Engineer: How does a nanobody hold a site where helical acids lie beside a loop of greasy side chains and exposed backbone? Every polar group it buries has to give up water. The target is a metal-sulfur cluster assembly factor from Devosia.

Target sequence: MTFEPSIAPSLQPSLARVLDPEIGINIVDLGLVYLAQERDRHIDVQMTLTSRACPMGRLVIEEVRDQVASDFPAAVTVNIELVWDPPWNPDFINDAGRRALGRQPKGNS

Starting nanobody: QVQLQESGGGLVQAGGSLRLSCAVSGIEFSKNYMYWYRQAPGKQRELVAIISLGGRSEYADSAKGRFTISRDNTKNTVYLQMDNLKPEDTAVYYCNARIALESYWGQGTQVTVSS

A model of the two together, with the target as the first chain:
């Protein structure tokens, strides 16, 4: 079965503001968001992390909740679920994410 | 050009407090995580605290309950309040930002805790 993430266009800007703290690229471009939908003001996001050992996972999940709730104040619920199937793979990074990784070297001066 | 400048370090007695500041320019400060690291003599640099865009924080075990990270997005500044300091907190403290796998570091500020 081929996995294809499903992100409602209305939710993408909120999610794209959240960065992965270890990589510094937004979670949408990294392919960490598997599902994002709104039904009857009930928002559900399923997302993953680059590894199960990521110590900052709680921080990322709470930041996602905050950004979505800020943009959708009429939402009844905002549910962020951490999922591990399928495991995240670098092939999930989209073209914008790959460009940021290949074209973003700015060192300390 | 990204610049980070730490200040507020110094010599303090054990049990005392210091507040570190890091002024940041050249990035969209309010959209980035900010970090404090420290490096004691002969040790590897270690994470102390992280603060998210929305002000949520996490701490290394050695800092929990004694240190508080905060940010002021109007001043592009991240802070580390350090209370109940111990000699083992002696280190150079660095603020850090990460963008697309690039790490940007300040020059560091020395914190020395004496008994």
């Amino acid at each position: 079965m081929t996995f294809e993430p499903s992100i409602a266009p209305s939710l993408q800007p909120s999610l794209a503001r959240v960065l992965d703290p270890e990589i510094g690229i937004n979670i949408v471009d990294l392919g960490l968001v598997y599902l994002a939908q709104e039904r009857d003001r009930h928002i559900d996001v399923q997302m993953t992390l680059t590894s199960r050992a990521c110590p900052m996972g709680r921080l990322v999940i709470e930041e996602v909740r905050d950004q979505v709730a800020s943009d959708f104040p009429a939402a009844v619920t905002v549910n962020i679920e951490l999922v591990w199937d399928p495991p995240w793979n670098p092939d999930f990074i989209n073209d914008a994410g790959r460009r940021a990784l290949g074209r973003q070297p700015k060192g300390n001066s | 050009q990204v610049q980070l400048q730490e200040s507020g370090g110094g010599l303090v007695q054990a049990g005392g407090s210091l507040r570190l500041s890091c002024a940041v320019s050249g990035i969209e400060f309010s959209k980035n995580y900010m970090y404090w690291y420290r490096q004691a003599p002969g040790k590897q640099r270690e994470l102390v605290a992280i603060i998210s865009l929305g002000g949520r924080s996490e701490y290394a075990d050695s800092a929990k309950g004694r240190f508080t990270i905060s940010r002021d997005n109007t001043k592009n500044t991240v802070y580390l309040q350090m209370d109940n300091l111990k000699p083992e907190d002696t280190a150079v403290y660095y603020c850090n930002a990460r963008i697309a796998l690039e790490s940007y570091w300040g020059q560091g500020t020395q914190v020395t805790v004496s008994s």

Analyst: All structures and effects on binding here are a prediction model's presumably reasonable guesses, not measurements. Numbering runs sequentially along each chain rather than by an antibody scheme. Substitutions are always in the binder, and each candidate is built on and compared with the reference, the best design so far.

Engineer: Is it correct that I50H/L53K/R56M outperforms the starting design?

Analyst: No, it is predicted to underperform badly. In CDR2, I50 lies against target M56 and L59, L53 touches target E63, and R56 forms salt bridges with target E62 and D66. The candidate has no reliable pose, perhaps because it disturbs hydrophobic packing and charge pairing together.

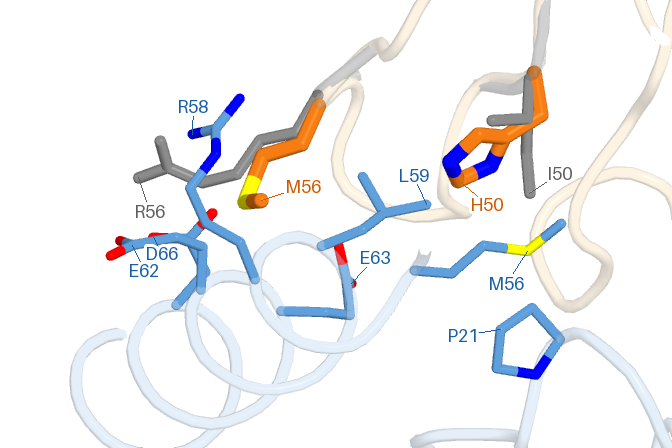
R56M and I50H overlaid on the earlier pose, with old side chains gray, new ones orange, and target residues including M56, L59, E62 and D66 blue. Only one of the repeated predictions is pictured each time, with dashes for its possible hydrogen bonds; some don't hold up in repeat predictions, and the text doesn't count them.

Engineer: Does N32Q/S52G/R56L gain or lose affinity?

Analyst: It loses predicted affinity, and its placement is uncertain. N32 in CDR1 only grazes target L19. The likelier costs are the S52 hydroxyl, which hydrogen-bonds to target E63, and the charge of R56.

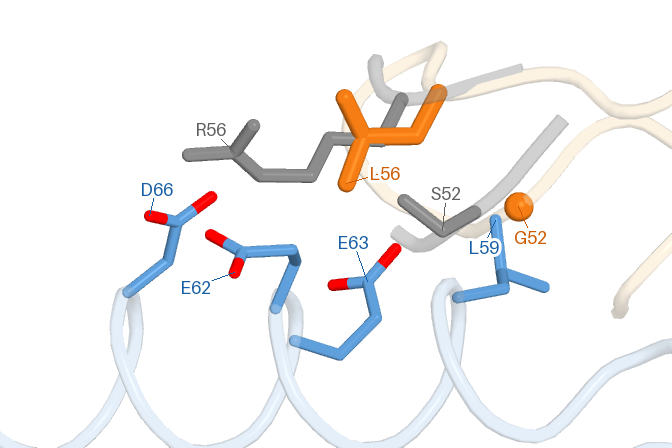
R56L and S52G near target L59, E62, E63 and D66.

Engineer: Does Y35H/R56T/E58D weaken or strengthen binding?

Analyst: It greatly weakens modelled binding, leaving no dependable pose. Y35 hydrogen-bonds to the backbone of target P21, which histidine may not reach. Threonine cannot replace R56's salt bridges, and shortening E58 could strain its pairing with target R58.

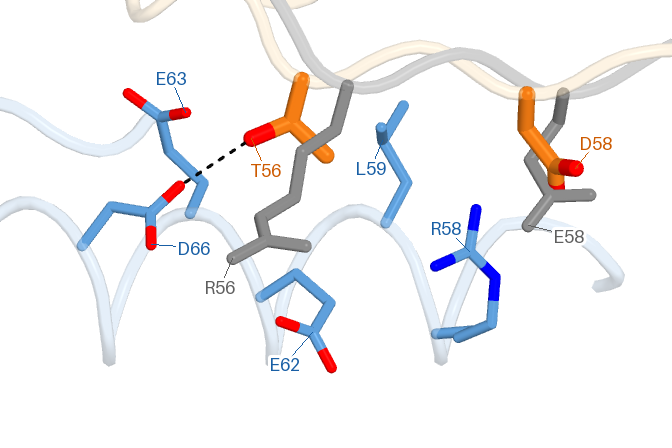
R56T and E58D near target R58, L59, E62 and D66.

Engineer: Characterise the effect of K31F/S52D.

Analyst: Very unfavourable: predicted binding suffers, and the pose is unresolved. K31 hardly meets target L19. Aspartate at 52 would put a negative charge beside target E63, where serine donates a hydrogen bond, so repulsion is plausible.

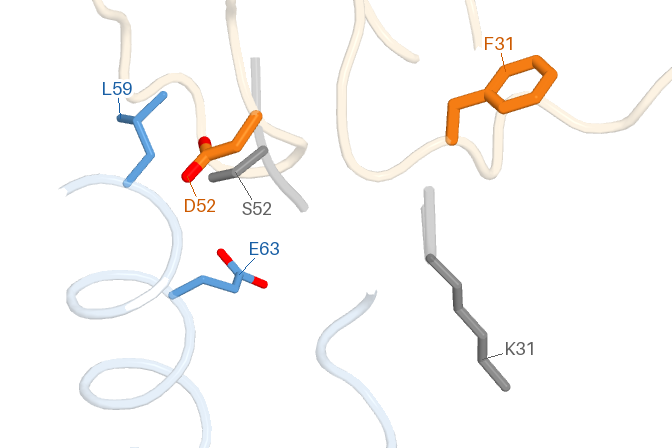
S52D and K31F, with target L59 and E63.

Engineer: Does Y33F/Y104E outperform the reference?

Analyst: No, it computes as far worse, with no settled pose. Phenylalanine keeps the ring that Y33 rests against target L19, P21 and L59, but lacks the hydroxyl that bonds to L19's backbone. Y104E also replaces a CDR3 ring touching target N108, so either could be responsible.

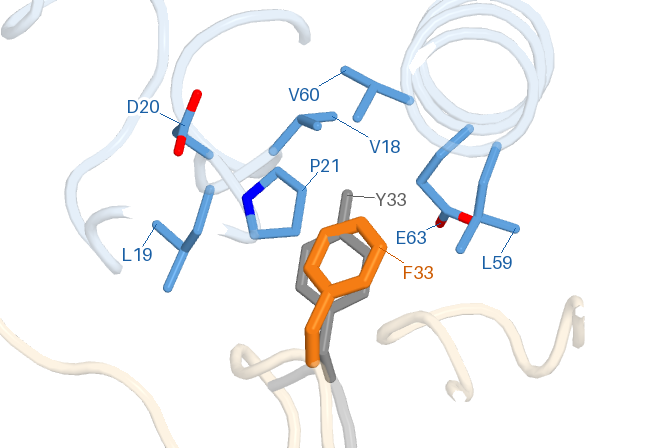
Y33F near target L19, P21 and L59.

Engineer: Explain whether G54T/R98K gains or loses affinity.

Analyst: It gains a great deal of predicted affinity and becomes the reference. G54 offers target E63 only a backbone hydrogen bond, while threonine sits against E63 and bonds to both it and target D66. A small hydroxyl donor seems well suited to these acids. In CDR3, K98 settles against target E22, which arginine only brushes, so both substitutions may contribute.

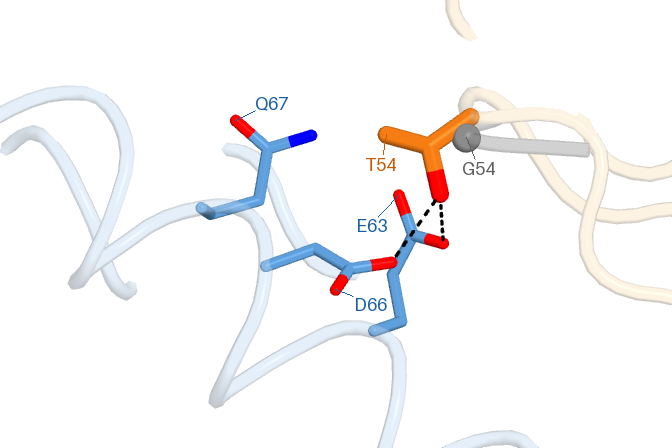
G54T near target E63, D66 and Q67.

Engineer: Does S57T/L101G weaken or strengthen binding?

Analyst: Neither; predicted binding is steady and the reference stays. Either residue at 57 merely skims target L59. Glycine at 101 gives up leucine's packing with target I23 and L101 but keeps the backbone hydrogen bond to I23, suggesting that the side chain is dispensable.

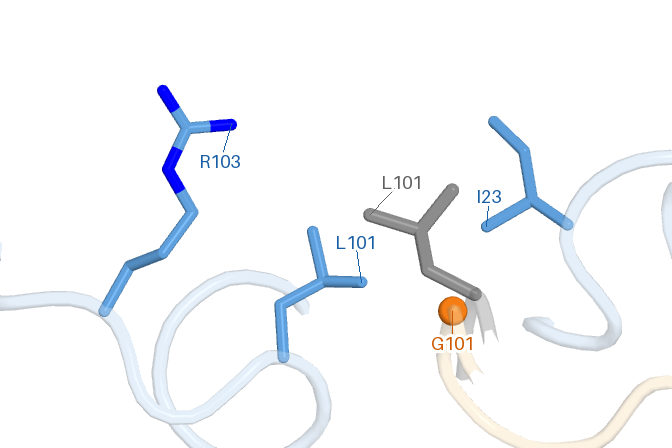
Binder L101G near target I23, L101 and R103.

Engineer: What is the effect of N32T/Y33F/L101M?

Analyst: Strongly unfavourable in the model, with no trustworthy pose. Binder N32 is peripheral, and binder L101 appears able to spare its side chain. Suspicion therefore falls again on losing Y33's hydroxyl bond to target L19, although Y33F is not isolated.

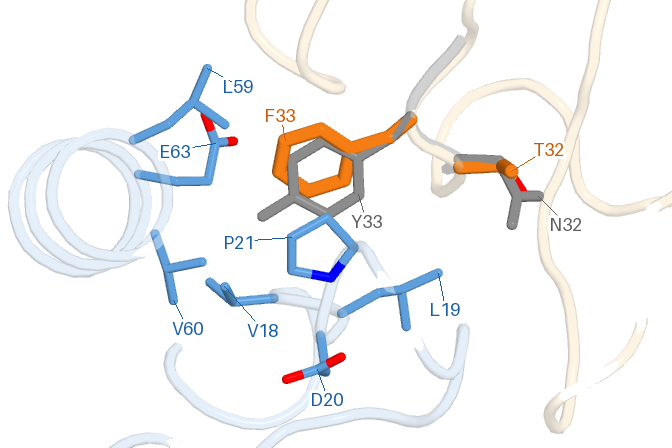
Y33F and N32T near target L19, P21 and L59.

Engineer: Is it correct that T54G/G55S outperforms the reference?

Analyst: No, it is expected to underperform. Glycine at 54 retains just a backbone bond to target E63 and loses target D66. Position 55 makes no lasting contact either way, though binder E102 picks up target Q104. With K98 still present, this supports a contribution from T54.

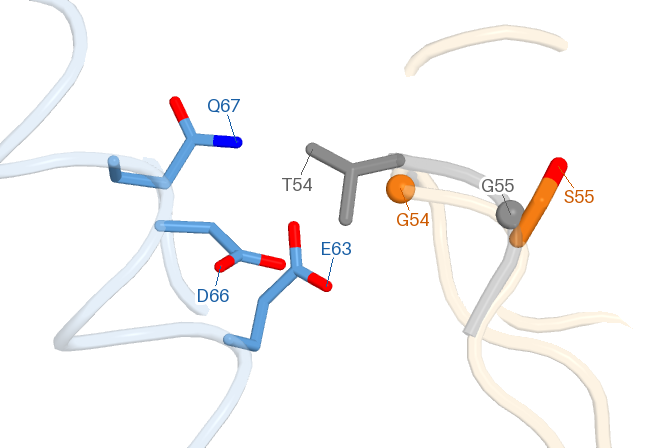
T54G and G55S near target E63, D66 and Q67.

Engineer: Does S52Y/L53Y gain or lose affinity?

Analyst: It loses predicted affinity heavily and cannot be placed with confidence. S52 fits against target L59 and bonds to target E63, which L53 also touches. Two large rings may crowd this close approach to the helix.

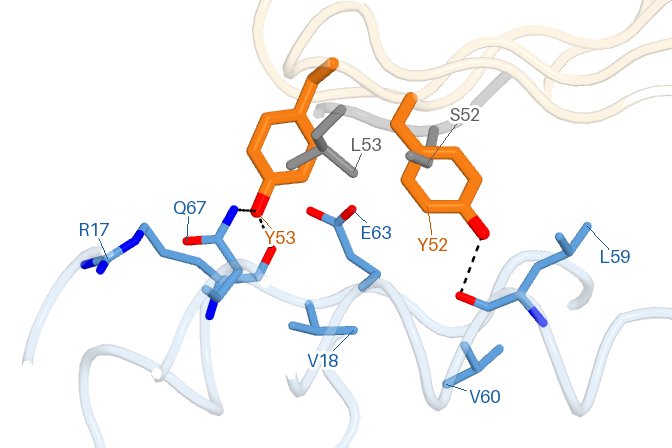
L53Y and S52Y near target R17, L59 and E63.

Engineer: Does S52T/L101G weaken or strengthen binding?

Analyst: It strengthens predicted binding, and both substitutions carry forward. T52 keeps serine's contacts with target L59 and E63 and adds packing against E63, while G101 keeps its backbone bond to target I23. Binder L53 shifts onto target R17, and the backbones of L53 and T54 now bond to E63, although binder Y33 and A100 shed some packing. Since L101G looks neutral alongside S57T, threonine's extra methyl is the likelier cause.

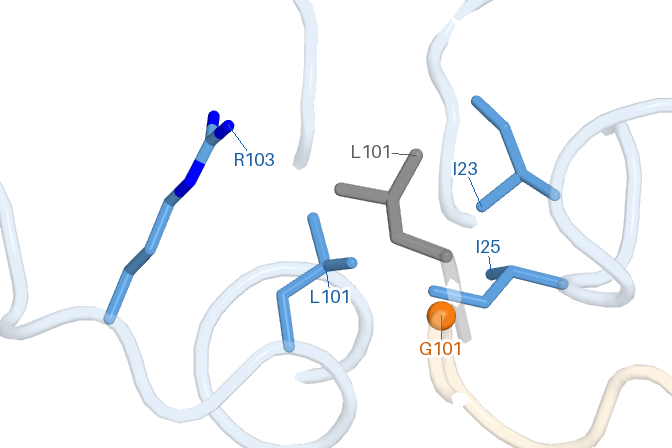
Binder L101G near target I23, I25, L101 and R103.

Engineer: Characterise the effect of I50V/T54P/R56S.

Analyst: Unfavourable: computed binding suffers greatly. The shorter valine keeps target L59 but loses target P21 and M56. Proline has neither a hydroxyl nor a backbone NH, and the bonds from 54 to target E63 and D66 disappear. Serine forfeits R56's salt bridges. A regained bridge between binder E58 and target R58 evidently cannot compensate.

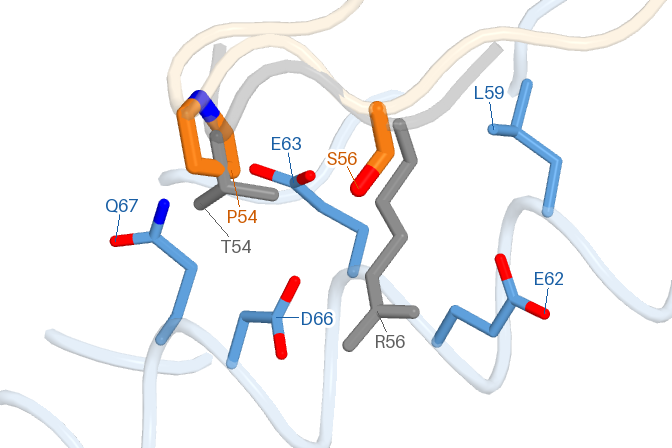
T54P and R56S near target E62, E63, D66 and Q67.

Engineer: Does K31R/Y33Q outperform the reference?

Analyst: No, the prediction puts it far behind, without a clear pose. K31R conserves charge at the interface's edge. Y33Q seems more damaging: glutamine can hydrogen-bond, but lacks tyrosine's reach and the ring that covers target L19 and P21.

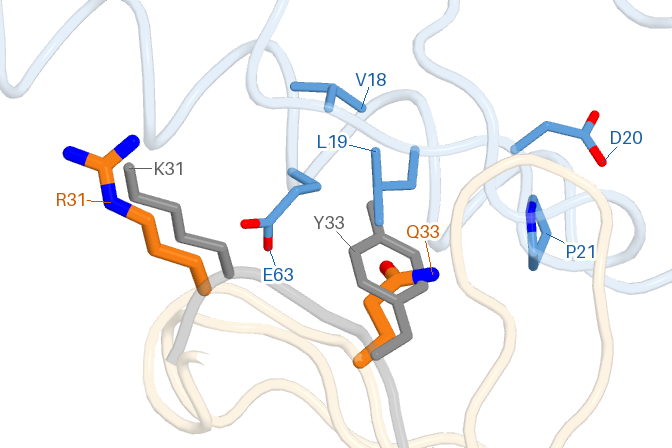
Y33Q and K31R near target L19, D20 and P21.

Engineer: Explain whether L53Y/G101W gains or loses affinity.

Analyst: It loses much predicted affinity, despite new contacts. Y53 adds a bond to the backbone of target R17, and W101 lies against target I23, I25 and L101. However, binder positions 53 and 54 lose their backbone bonds to target E63, and T54 lets go of target D66. The added bulk may pull CDR2 out of position.

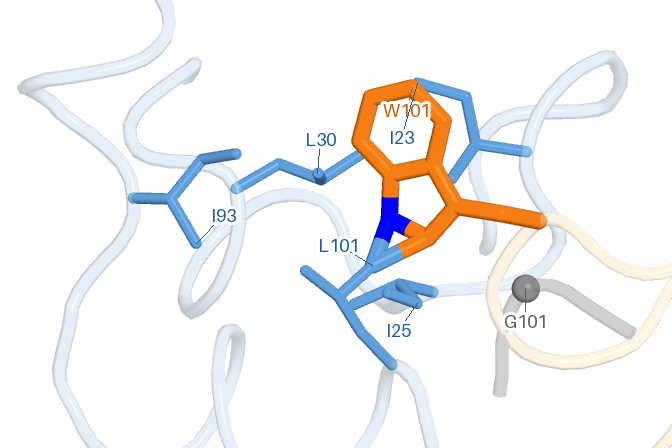
G101W near target I23, I25 and L101.

Engineer: Does Y35P/I50Y/A100L weaken or strengthen binding?

Analyst: It sharply weakens expected binding, and no convincing pose emerges. Proline removes Y35's bond to target P21 and may distort the binder's strand. Tyrosine could overfill I50's space among target P21, M56 and L59, while leucine adds bulk opposite target A100. Their effects cannot be separated.

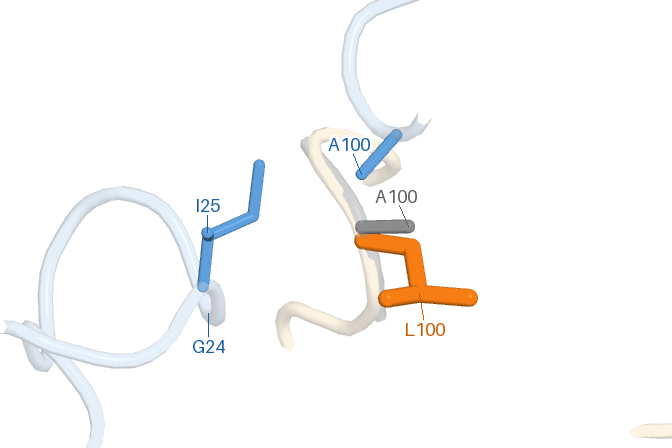
Binder A100L near target G24, I25 and A100.

Engineer: What is the effect of S57T/E58D/A100Q?

Analyst: Favourable: predicted binding improves, making this the reference. Q100 keeps alanine's contact with target A100 and adds a backbone-to-backbone bond with target G24, while K98 gains target I23. T57 still only skims target L59, and D58 trades glutamate's packing there for a faint touch of target M56. Better seating of CDR3 is a plausible explanation, but no substitution is isolated.

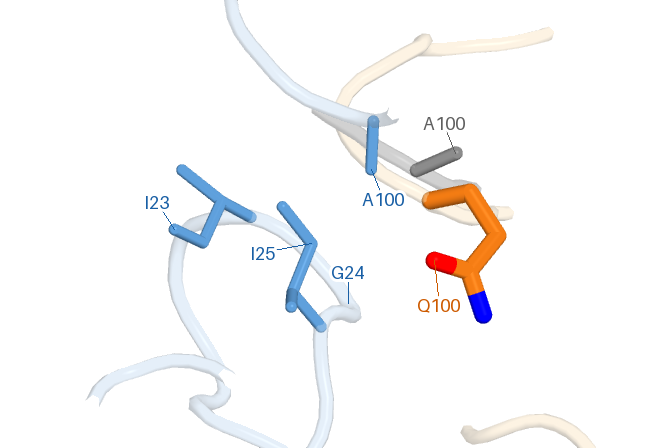
Binder A100Q near target I23, G24, I25 and A100.

Engineer: Is it correct that T54Y/K98R/E102G outperforms the reference?

Analyst: No, it is modelled as far weaker. Y54 bonds to target Q67 and S70 but loses threonine's side-chain bonds to target E63 and D66. R98 exchanges lysine's packing for bonds to the backbone of target P21 and E22, and G102 drops already marginal contacts. Binder Q100 and G101 also lose their backbone bonds to target G24 and I23, suggesting that CDR3 is unseated.

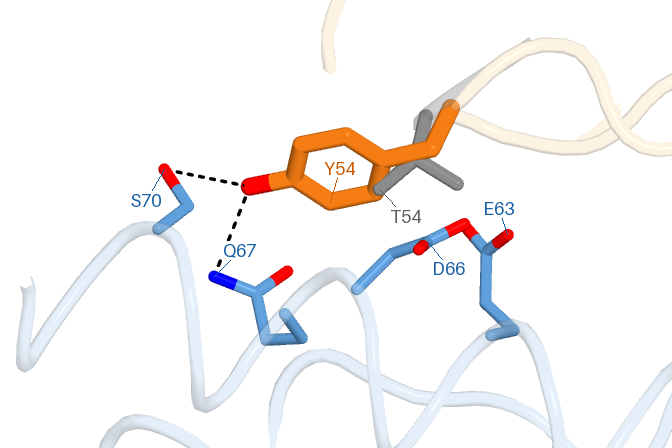
T54Y near target E63, D66, Q67 and S70.

Engineer: Does T54G/Q100A/G101L gain or lose affinity?

Analyst: It loses computed affinity. Binder A100 and L101 add hydrophobic contact with target I23, I25 and L101, and the backbone bond from 100 moves from target G24 to I23. Meanwhile G54 keeps only its backbone bond to target E63, L53 loses its own, and R56 loses its bridge to target E62. The extra packing apparently cannot repay a thinner polar network.

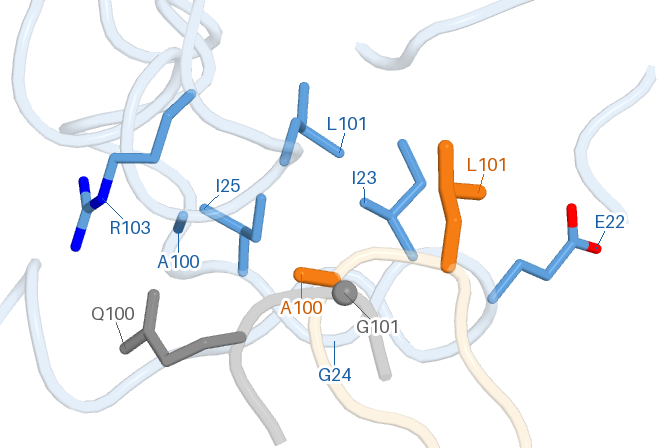
Binder Q100A and G101L near target I23, G24, I25, A100 and L101.

Engineer: Does I50D/K98P weaken or strengthen binding?

Analyst: It weakens predicted binding severely, leaving the pose undetermined. Aspartate would bury a charge among target P21, M56 and L59. Proline removes the lysine chain lying along target E22 and I23, and may bend the base of CDR3.

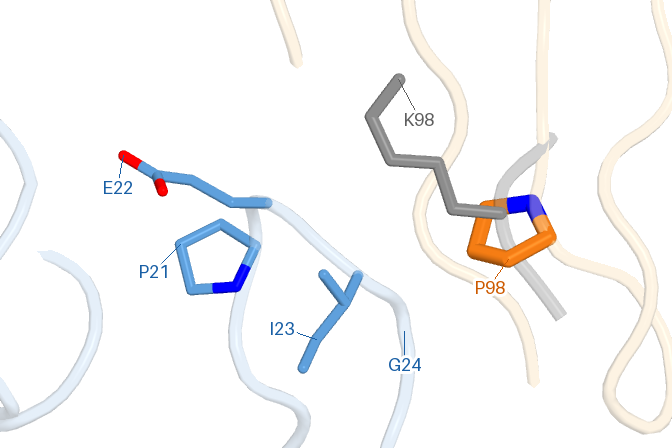
K98P overlaid on the earlier pose, near target P21, E22, I23 and G24.

Engineer: Which design is best overall?

Analyst: The one carrying S52T/G54T/S57T/E58D/R98K/A100Q/L101G, which is predicted to bind far better than the start, with a confidently modelled interface.

Final sequence: QVQLQESGGGLVQAGGSLRLSCAVSGIEFSKNYMYWYRQAPGKQRELVAIITLTGRTDYADSAKGRFTISRDNTKNTVYLQMDNLKPEDTAVYYCNAKIQGESYWGQGTQVTVSS

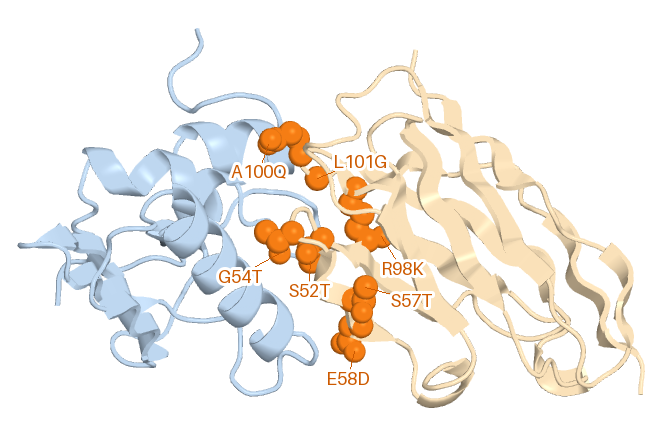
The final complex, with the target pale blue, the binder pale orange and side chains that differ from the start as orange spheres.

Engineer: What does this target want from a binder?

Analyst: Against the acidic helix, the predictions favour small hydroxyl donors and a positive charge: T52 and T54 around target E63 and D66, and R56 pairing with target E62 and D66. Along the target's loop, they favour tyrosines at binder 33 and 35 that bond to the backbone of target L19 and P21, with aliphatic I50 covering the adjacent hydrophobic patch. In CDR3 they favour K98 lying along target E22 and I23, with Q100 and G101 pairing backbone to backbone with target G24 and I23.

They argue against stripping Y33's hydroxyl or R56's charge, placing acids at 50 or 52, crowding 52 through 54 with aromatics, and putting proline at contact positions. Because the substitutions come in groups, each preference is an inference. Across them, added contacts tend not to improve predicted binding when they cost hydrogen bonds to target E63 and D66.